Side-chain replacements in a nanobody modelled against a ParE-like toxin

The surface covered by the nanobody had two parts: a helical stretch bearing positively charged side chains, and a largely hydrophobic patch formed by several strands and a helix near the C-terminus. It belonged to a ParE-like toxin domain-containing protein from Nitrospirillum amazonense. All structures and effects on binding described here were computed predictions, not measurements.

Target sequence: MQSRATKGFWRLYRQLPRNIRKSAKRAYVMWKMDPQYAALHFKRLNTKEPMYSIRVGLHYRALGLFEGDTIYWFWIGTHADYDTLIR

Starting nanobody sequence: QVQLVESGGGLVQAGDSLRLSCAASGRTSSLKGMAWFRQAPGKEREFVAAINLRGGSTYYADSVRGRFTISKDNAKNTVNLRMNSLKSEDTAIYYCAAAEFWIGITLTNPLQWDYWGQGTQVTVSS

This is the structural model for those sequences.
Amino acid sequence: MQSRATKGFWRLYRQLPRNIRKSAKRAYVMWKMDPQYAALHFKRLNTKEPMYSIRVGLHYRALGLFEGDTIYWFWIGTHADYDTLIR
Amino acid sequence: QVQLVESGGGLVQAGDSLRLSCAASGRTSSLKGMAWFRQAPGKEREFVAAINLRGGSTYYADSVRGRFTISKDNAKNTVNLRMNSLKSEDTAIYYCAAAEFWIGITLTNPLQWDYWGQGTQVTVSS
Repeated sequence: MQSRATKGFWRLYRQLPRNIRKSAKRAYVMWKMDPQYAALHFKRLNTKEPMYSIRVGLHYRALGLFEGDTIYWFWIGTHADYDTLIR
Repeated sequence: QVQLVESGGGLVQAGDSLRLSCAASGRTSSLKGMAWFRQAPGKEREFVAAINLRGGSTYYADSVRGRFTISKDNAKNTVNLRMNSLKSEDTAIYYCAAAEFWIGITLTNPLQWDYWGQGTQVTVSS
């Protein structure tokens, strides 16, 4: 499974606190090594489009869209904002 | 790479209709969505409407649903916004936006749109 990020992801990423940006980098490294690592909570969402979520630290999530053989990370934000998006 | 140019803004009276157009040029084959946003003085830019360029499905902010219609002209790489029953609260600069990904749950976030026009003023007098 290949991984890329959209322009929108990077715009959101740049607005994150520095410690959260570091947590996102660690989550990405761990996901590349083992997507099934339990602390990542990498899972398919119950949505029409093939969307996946991953934990970034305690209070953040990232979202990816799977197209072809590639996951495109398109969003990162707080758990509260995530709950609002996926409702 | 992609340029967006809005047109059709102006001064109208409440109750009038107005049609905005947005022409896309450059590497437009990568685009999957186009949208309209607006910004009134002292407010943040807000979502108005979006259209999926592949399937033509549309999405509207609650404040404009039933009054505004977004449509596309496939032959001209143009997206239109027909605004009926205009109100003074519709006064704003209207911006065209376009994106390389269509992601239904993030349509209302300006940060998820990759290309922007310079805007066209719409003023509705009472």

Residues were numbered sequentially along each chain, not by an antibody scheme. The starting binder engaged mainly through CDR3, its third complementarity-determining loop. Its Phe101 lay against target Thr6 and Tyr72, while its Ile103, Ile105 and Thr106 gathered around target Phe74, whose backbone formed a hydrogen bond with binder Gln112. Along the charged helix, binder Glu100 and Asp114 formed salt bridges with target Lys7 and Arg11, respectively, and binder Leu111 rested on Arg11 and Leu12. In CDR1, Lys32 paired with target Glu67. Each variant was built from and compared with the best design at that point, called the parent. All replacements were in the binder, and in CDR3 unless noted.

Replacing methionine 34 with threonine was predicted to leave binding about the same. Neither side chain at this CDR1 position made lasting contact with the target, which probably explained the tolerance. The parent was kept.

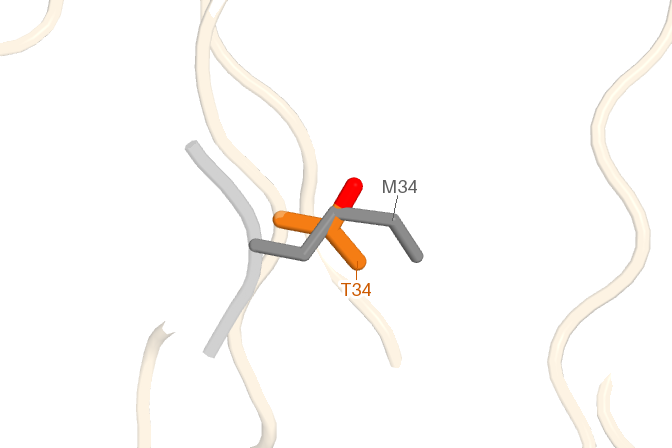
Methionine 34 to threonine, with the old side chain gray and the new one orange; target residues, blue in close-ups, were too distant to be drawn here. These views use one predicted model apiece and draw its polar contacts as dashes; the discussion ignores those that don't recur across predictions.

With isoleucine 105 changed to leucine, threonine 108 to alanine and tryptophan 113 to tyrosine, the nanobody became a far weaker predicted binder. In the parent, Ile105 lay against target Met51 and Phe74, Trp113 made a backbone hydrogen bond to target Arg11, and Thr108 had no stable partner. The variant could not be placed reliably on the target, so the loss could not be traced to a particular contact. The parent was retained.

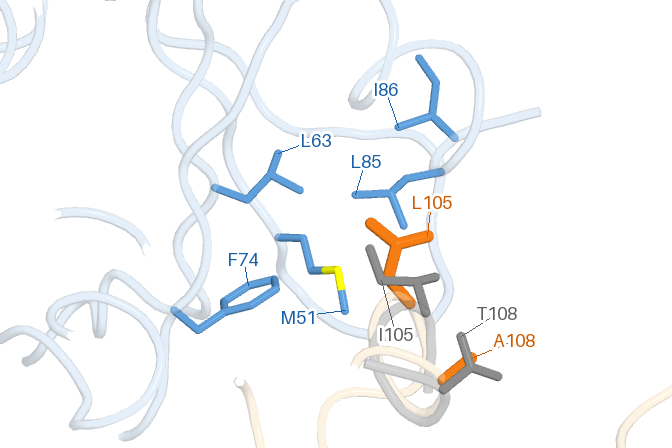
Isoleucine 105 to leucine and threonine 108 to alanine, near target Met51, Phe74 and Leu85.

Phenylalanine 101 to asparagine was modelled next and appeared to impair binding. Asparagine kept the contact with target Thr6 but lost the one with Tyr72. A small polar amide was probably a poor substitute for a ring beside that aromatic residue, and the replacement was discarded.

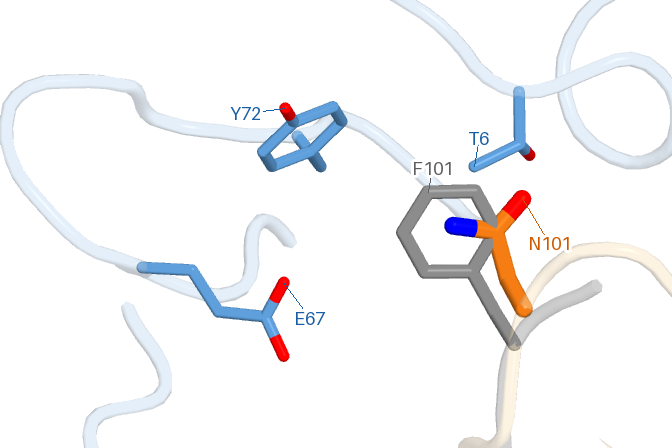
Phenylalanine 101 to asparagine, with target Thr6, Glu67 and Tyr72.

Phenylalanine 101 to leucine underperformed the parent in the prediction. Leucine held on to target Tyr72 but no longer reached Thr6, and elsewhere the salt bridge from binder Asp114 to target Arg11 disappeared. Hydrophobic character alone thus seemed insufficient, since neither smaller side chain spanned both partners of the ring. Phenylalanine stayed.

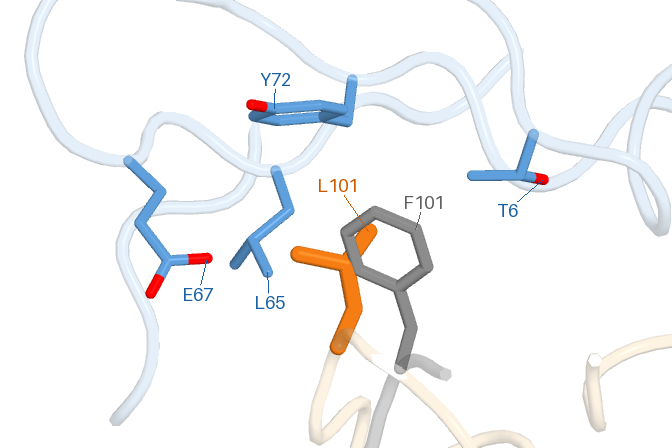
Phenylalanine 101 to leucine, with target Thr6, Leu65 and Tyr72.

Isoleucine 103 to valine was predicted to strengthen binding. Valine, one carbon smaller, still lay against target Phe74, while binder Phe101 gained contacts with target Leu65 and Phe74. Trimming the side chain may have let the nearby ring settle further onto the hydrophobic strands. This variant became the parent.

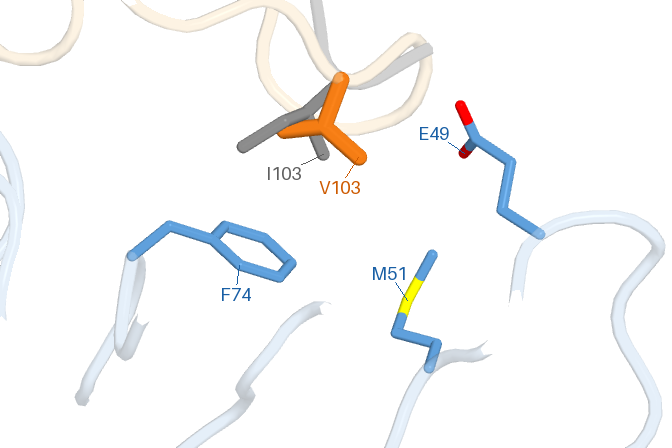
Isoleucine 103 to valine, with target Glu49, Met51 and Phe74.

Changing phenylalanine 101 to tryptophan, isoleucine 105 to leucine and leucine 111 to proline gave a far weaker predicted binder. All three original side chains lay on the target, with Phe101 now touching its Thr6, Leu65, Tyr72 and Phe74. No dependable complex emerged for the variant. Tryptophan might have crowded that site, or proline might have distorted the backbone where Leu111 hydrogen-bonded to target Arg11, but the effects could not be separated. The parent was unchanged.

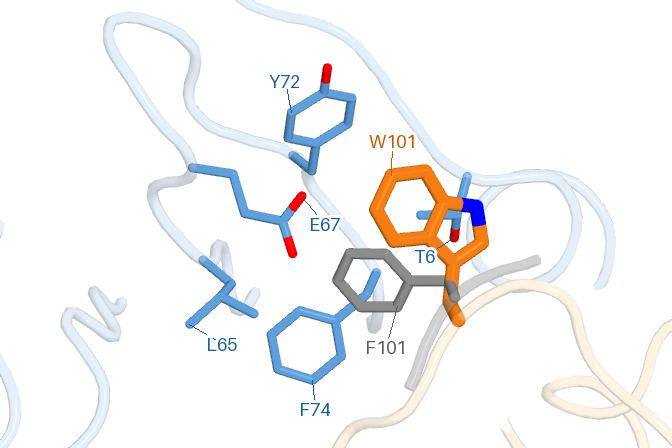
Phenylalanine 101 to tryptophan, with target Thr6, Leu65, Tyr72 and Phe74.

Glycine 104 to alanine and asparagine 109 to isoleucine, modelled together, appeared to enhance binding. Gly104 had only grazed target Glu49, and alanine had no regular partner. Position 109 exchanged a marginal contact with target Leu12 for equally light ones with Trp75 and Leu85, and binder Thr106 newly rested on Trp75. Alanine may have stiffened the loop, and isoleucine may have suited the nonpolar surroundings, but neither was tested alone. Both were carried forward.

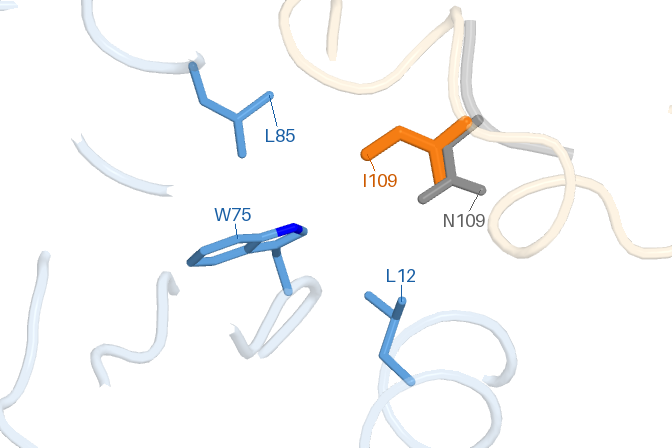
Asparagine 109 to isoleucine, with target Leu12, Trp75 and Leu85.

The variant combining valine 103 to asparagine, isoleucine 105 to threonine and leucine 111 to asparagine fell far below the parent in predicted binding. Asn103 kept target Phe74 and added Leu65, but Thr105 lost target Phe74 and Asn111 lost target Gln15. Binder Thr106 also separated from target Trp75. Many contacts survived, suggesting that their chemistry mattered: polar groups give up water at a nonpolar surface and gain little in return. The variant was set aside.

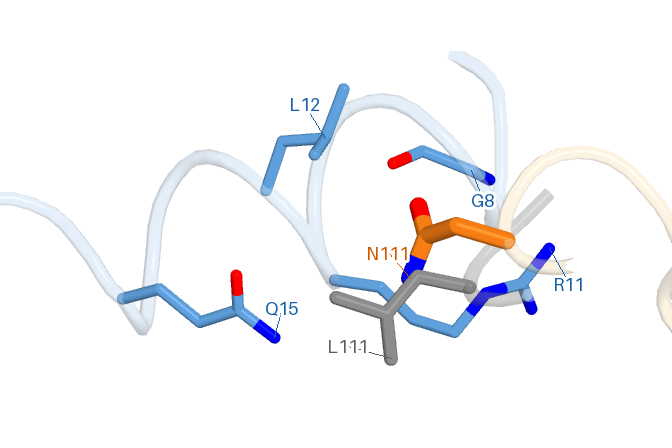
Leucine 111 to asparagine, with target Arg11, Leu12 and Gln15.

Leucine 111 to tyrosine was predicted to weaken binding. The backbone hydrogen bond to target Arg11 persisted, as did packing against Arg11 and Leu12, but contact with Gln15 was lost. The long, flat ring probably fitted this face of the helix less well than leucine, which was retained.

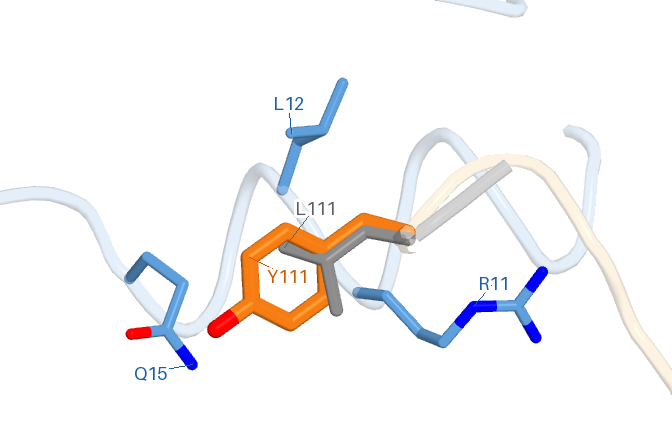
Leucine 111 to tyrosine, with target Arg11, Leu12 and Gln15.

Converting phenylalanine 101 to asparagine, isoleucine 109 to valine and tryptophan 113 to aspartate left a far weaker predicted binder. Its placement was too uncertain for contacts to be assigned. Asparagine at 101 had already been unfavorable alone, and here it removed a ring that reached across target Thr6, Leu65, Tyr72 and Phe74. That was a plausible contributor, although the other replacements could have shared responsibility. None was adopted.

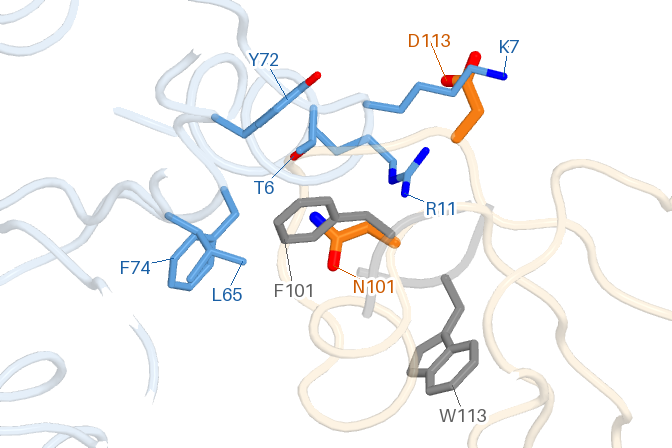
Phenylalanine 101 to asparagine and tryptophan 113 to aspartate, laid onto the parent's pose, with target Lys7, Arg11, Tyr72 and Phe74.

When glutamate 100 to tyrosine and aspartate 114 to threonine were modelled, binding appeared severely impaired. The parent's two acidic side chains had paired with target Lys7 and Arg11, and neutral residues could not form those salt bridges. Lost charge complementarity was a likely cause, though there was no trustworthy bound structure to support it. Both acids were kept.

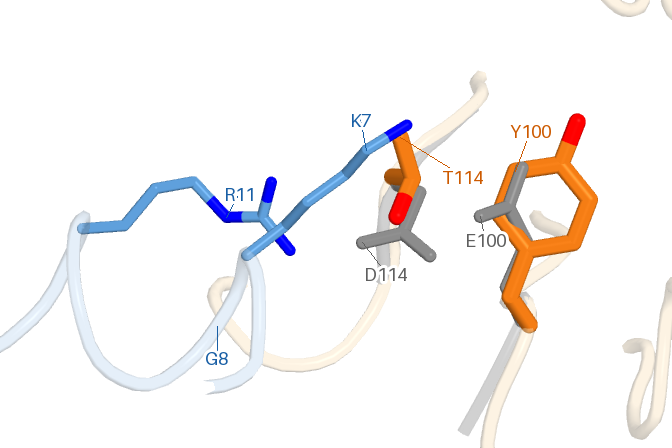
Glutamate 100 to tyrosine and aspartate 114 to threonine, laid onto the parent's pose, with target Lys7, Gly8 and Arg11.

Leucine 111 to aspartate with aspartate 114 to asparagine trailed the parent by a wide computed margin. Asp111 kept the contacts with target Arg11 and Leu12 and formed a hydrogen bond to Gln15. Asn114, however, made no salt bridge and only brushed target Lys7 and Arg11. Binder Ile105 also lost target Phe74, and binder Tyr115 lost its hydrogen bond to target Lys7. An acid at 111 apparently could not stand in for one at 114, and the variant was rejected.

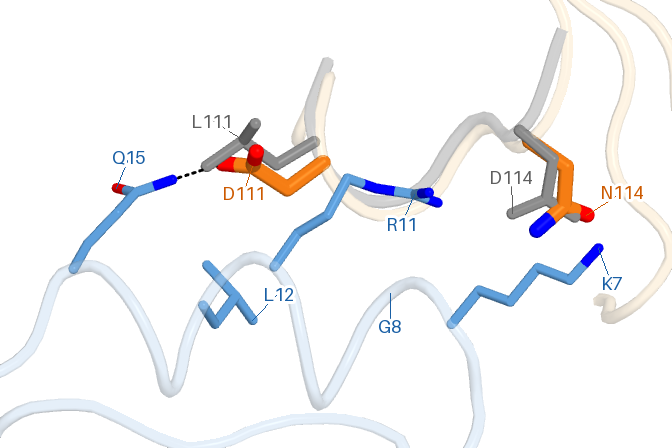
Leucine 111 to aspartate and aspartate 114 to asparagine, with target Lys7, Arg11, Leu12 and Gln15.

Valine 103 to alanine, isoleucine 109 to tyrosine and aspartate 114 to glycine were together predicted to weaken binding greatly. Ala103 still touched target Phe74, Tyr109 settled on target Trp75, and binder Ile105 gained target Leu85 and Ile86. Glycine, however, gave up the salt bridge to target Arg11, and the bond from binder Tyr115 to target Lys7 was again absent. The extra hydrophobic contact seemed not to offset the losses along the charged helix, and the parent stood.

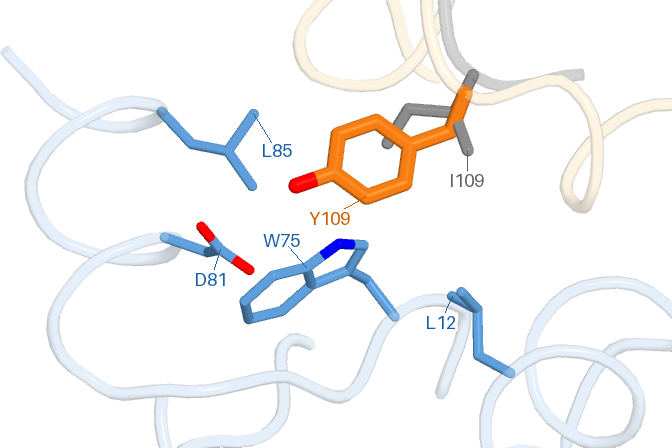
Isoleucine 109 to tyrosine, with target Leu12, Trp75, Asp81 and Leu85.

With serine 57 changed to asparagine, the nanobody was expected to bind much like the parent. This CDR2 position had no persistent target contact before or after, consistent with the neutral result. The replacement was not carried forward.

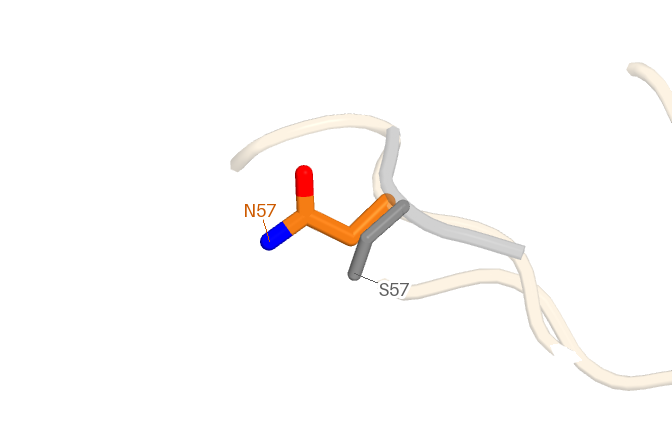
Serine 57 to asparagine, with no target residue near enough to be drawn.

Modelling phenylalanine 101 to leucine with aspartate 114 to tyrosine indicated sharply impaired binding. No reliable arrangement of the complex was found. The pair removed both the ring on the target's strands and the charge facing target Arg11, so either or both could have been responsible. The parent was kept.

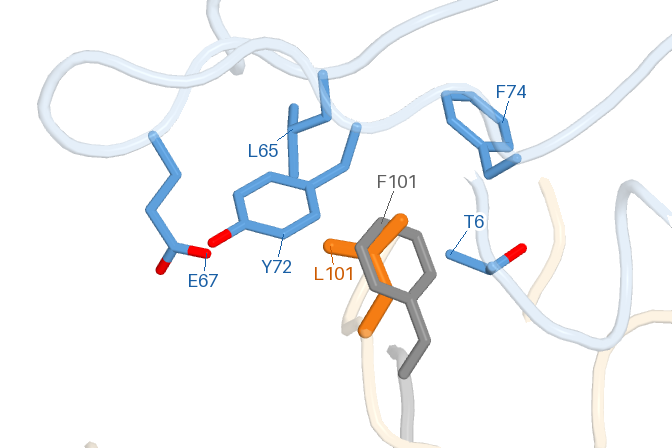
Phenylalanine 101 to leucine, with target Thr6, Leu65, Tyr72 and Phe74.

Isoleucine 105 to leucine, threonine 108 to alanine and tryptophan 113 to tyrosine, applied to the current parent, outperformed it in the prediction. Leu105 kept target Met51 and exchanged Phe74 for Leu85, while binder Val103 gained Met51. Ala108 had no stable partner. Tyr113 only grazed target Arg11, without the former backbone hydrogen bond, and binder Asp114 and Tyr115 lost their contacts with target Lys7. A better fit on the hydrophobic patch may have outweighed these losses, although no single replacement could be credited. The same set had been strongly unfavorable in the starting design, so its effect seemed to depend on one or more of the intervening changes at 103, 104 and 109. This variant became the parent.

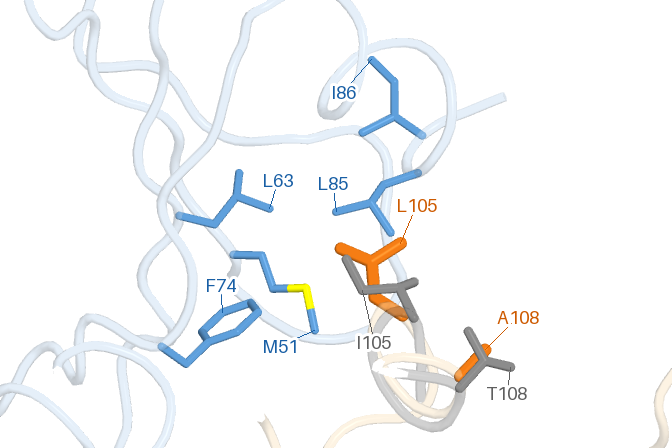
Isoleucine 105 to leucine and threonine 108 to alanine, with target Met51, Leu63, Phe74 and Leu85.

Threonine 106 to arginine with isoleucine 109 to valine was predicted to weaken binding greatly. Thr106 had nestled against target Phe74, Trp75 and Leu85, whereas arginine kept only Phe74, and Val109 lost the light contacts of isoleucine. The binder shifted, losing the salt bridge from Glu100 to target Lys7 and the packing of Val103 and Leu111 on target Met51 and Leu12, respectively. It gained a contact from Val103 to target Leu65 and a backbone hydrogen bond from Ala104 to target Glu49. A long, charged side chain probably suited the compact nonpolar site poorly, though its effect was not isolated. The variant was discarded.

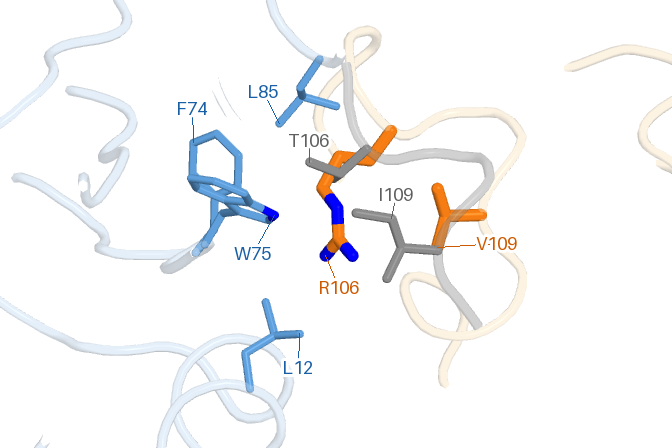
Threonine 106 to arginine and isoleucine 109 to valine, with target Phe74, Trp75 and Leu85.

The best design overall carried Val103, Ala104, Leu105, Ala108, Ile109 and Tyr113. It was predicted to bind far better than the starting nanobody, and its interface was modelled with confidence.

Final nanobody sequence: QVQLVESGGGLVQAGDSLRLSCAASGRTSSLKGMAWFRQAPGKEREFVAAINLRGGSTYYADSVRGRFTISKDNAKNTVNLRMNSLKSEDTAIYYCAAAEFWVALTLAIPLQYDYWGQGTQVTVSS

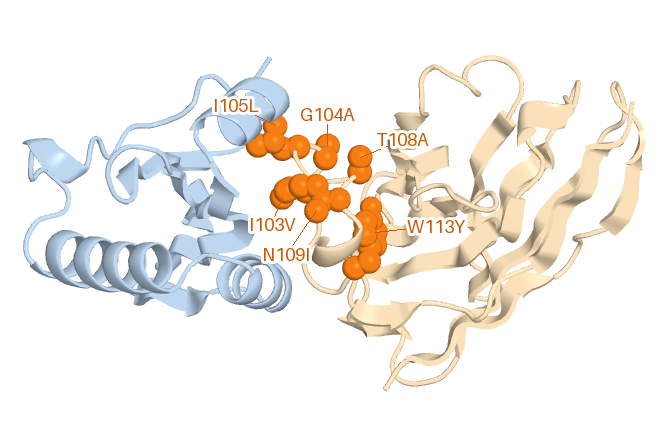
The whole final complex, with the target pale blue, the binder pale orange and the side chains that differ from the start shown as orange spheres.

The predictions favored a CDR3 that matched both parts of the target surface. On the hydrophobic side, they favored phenylalanine at 101 across target Thr6, Leu65, Tyr72 and Phe74, a compact valine at 103 on Met51 and Phe74, and a small threonine at 106 against Phe74, Trp75 and Leu85. Binder Gln112, which was never varied, supplied a hydrogen bond to the target backbone. Alanine at 104 and isoleucine at 109 were favored as a pair, and leucine at 105 only alongside Ala108 and Tyr113 in the already modified loop. Along the charged helix, the predictions favored leucine at 111 and acids at 100 and 114, facing target Lys7 and Arg11.

They disfavored smaller side chains at 101, tyrosine at 111, and combinations that made the aliphatic contacts polar or placed arginine at 106. Every variant that replaced Asp114 fared far worse, although each also carried other changes. Overall, the preferred binder kept its aromatic anchor and both salt bridges to the helix, with modest adjustments of nonpolar shape around target Phe74.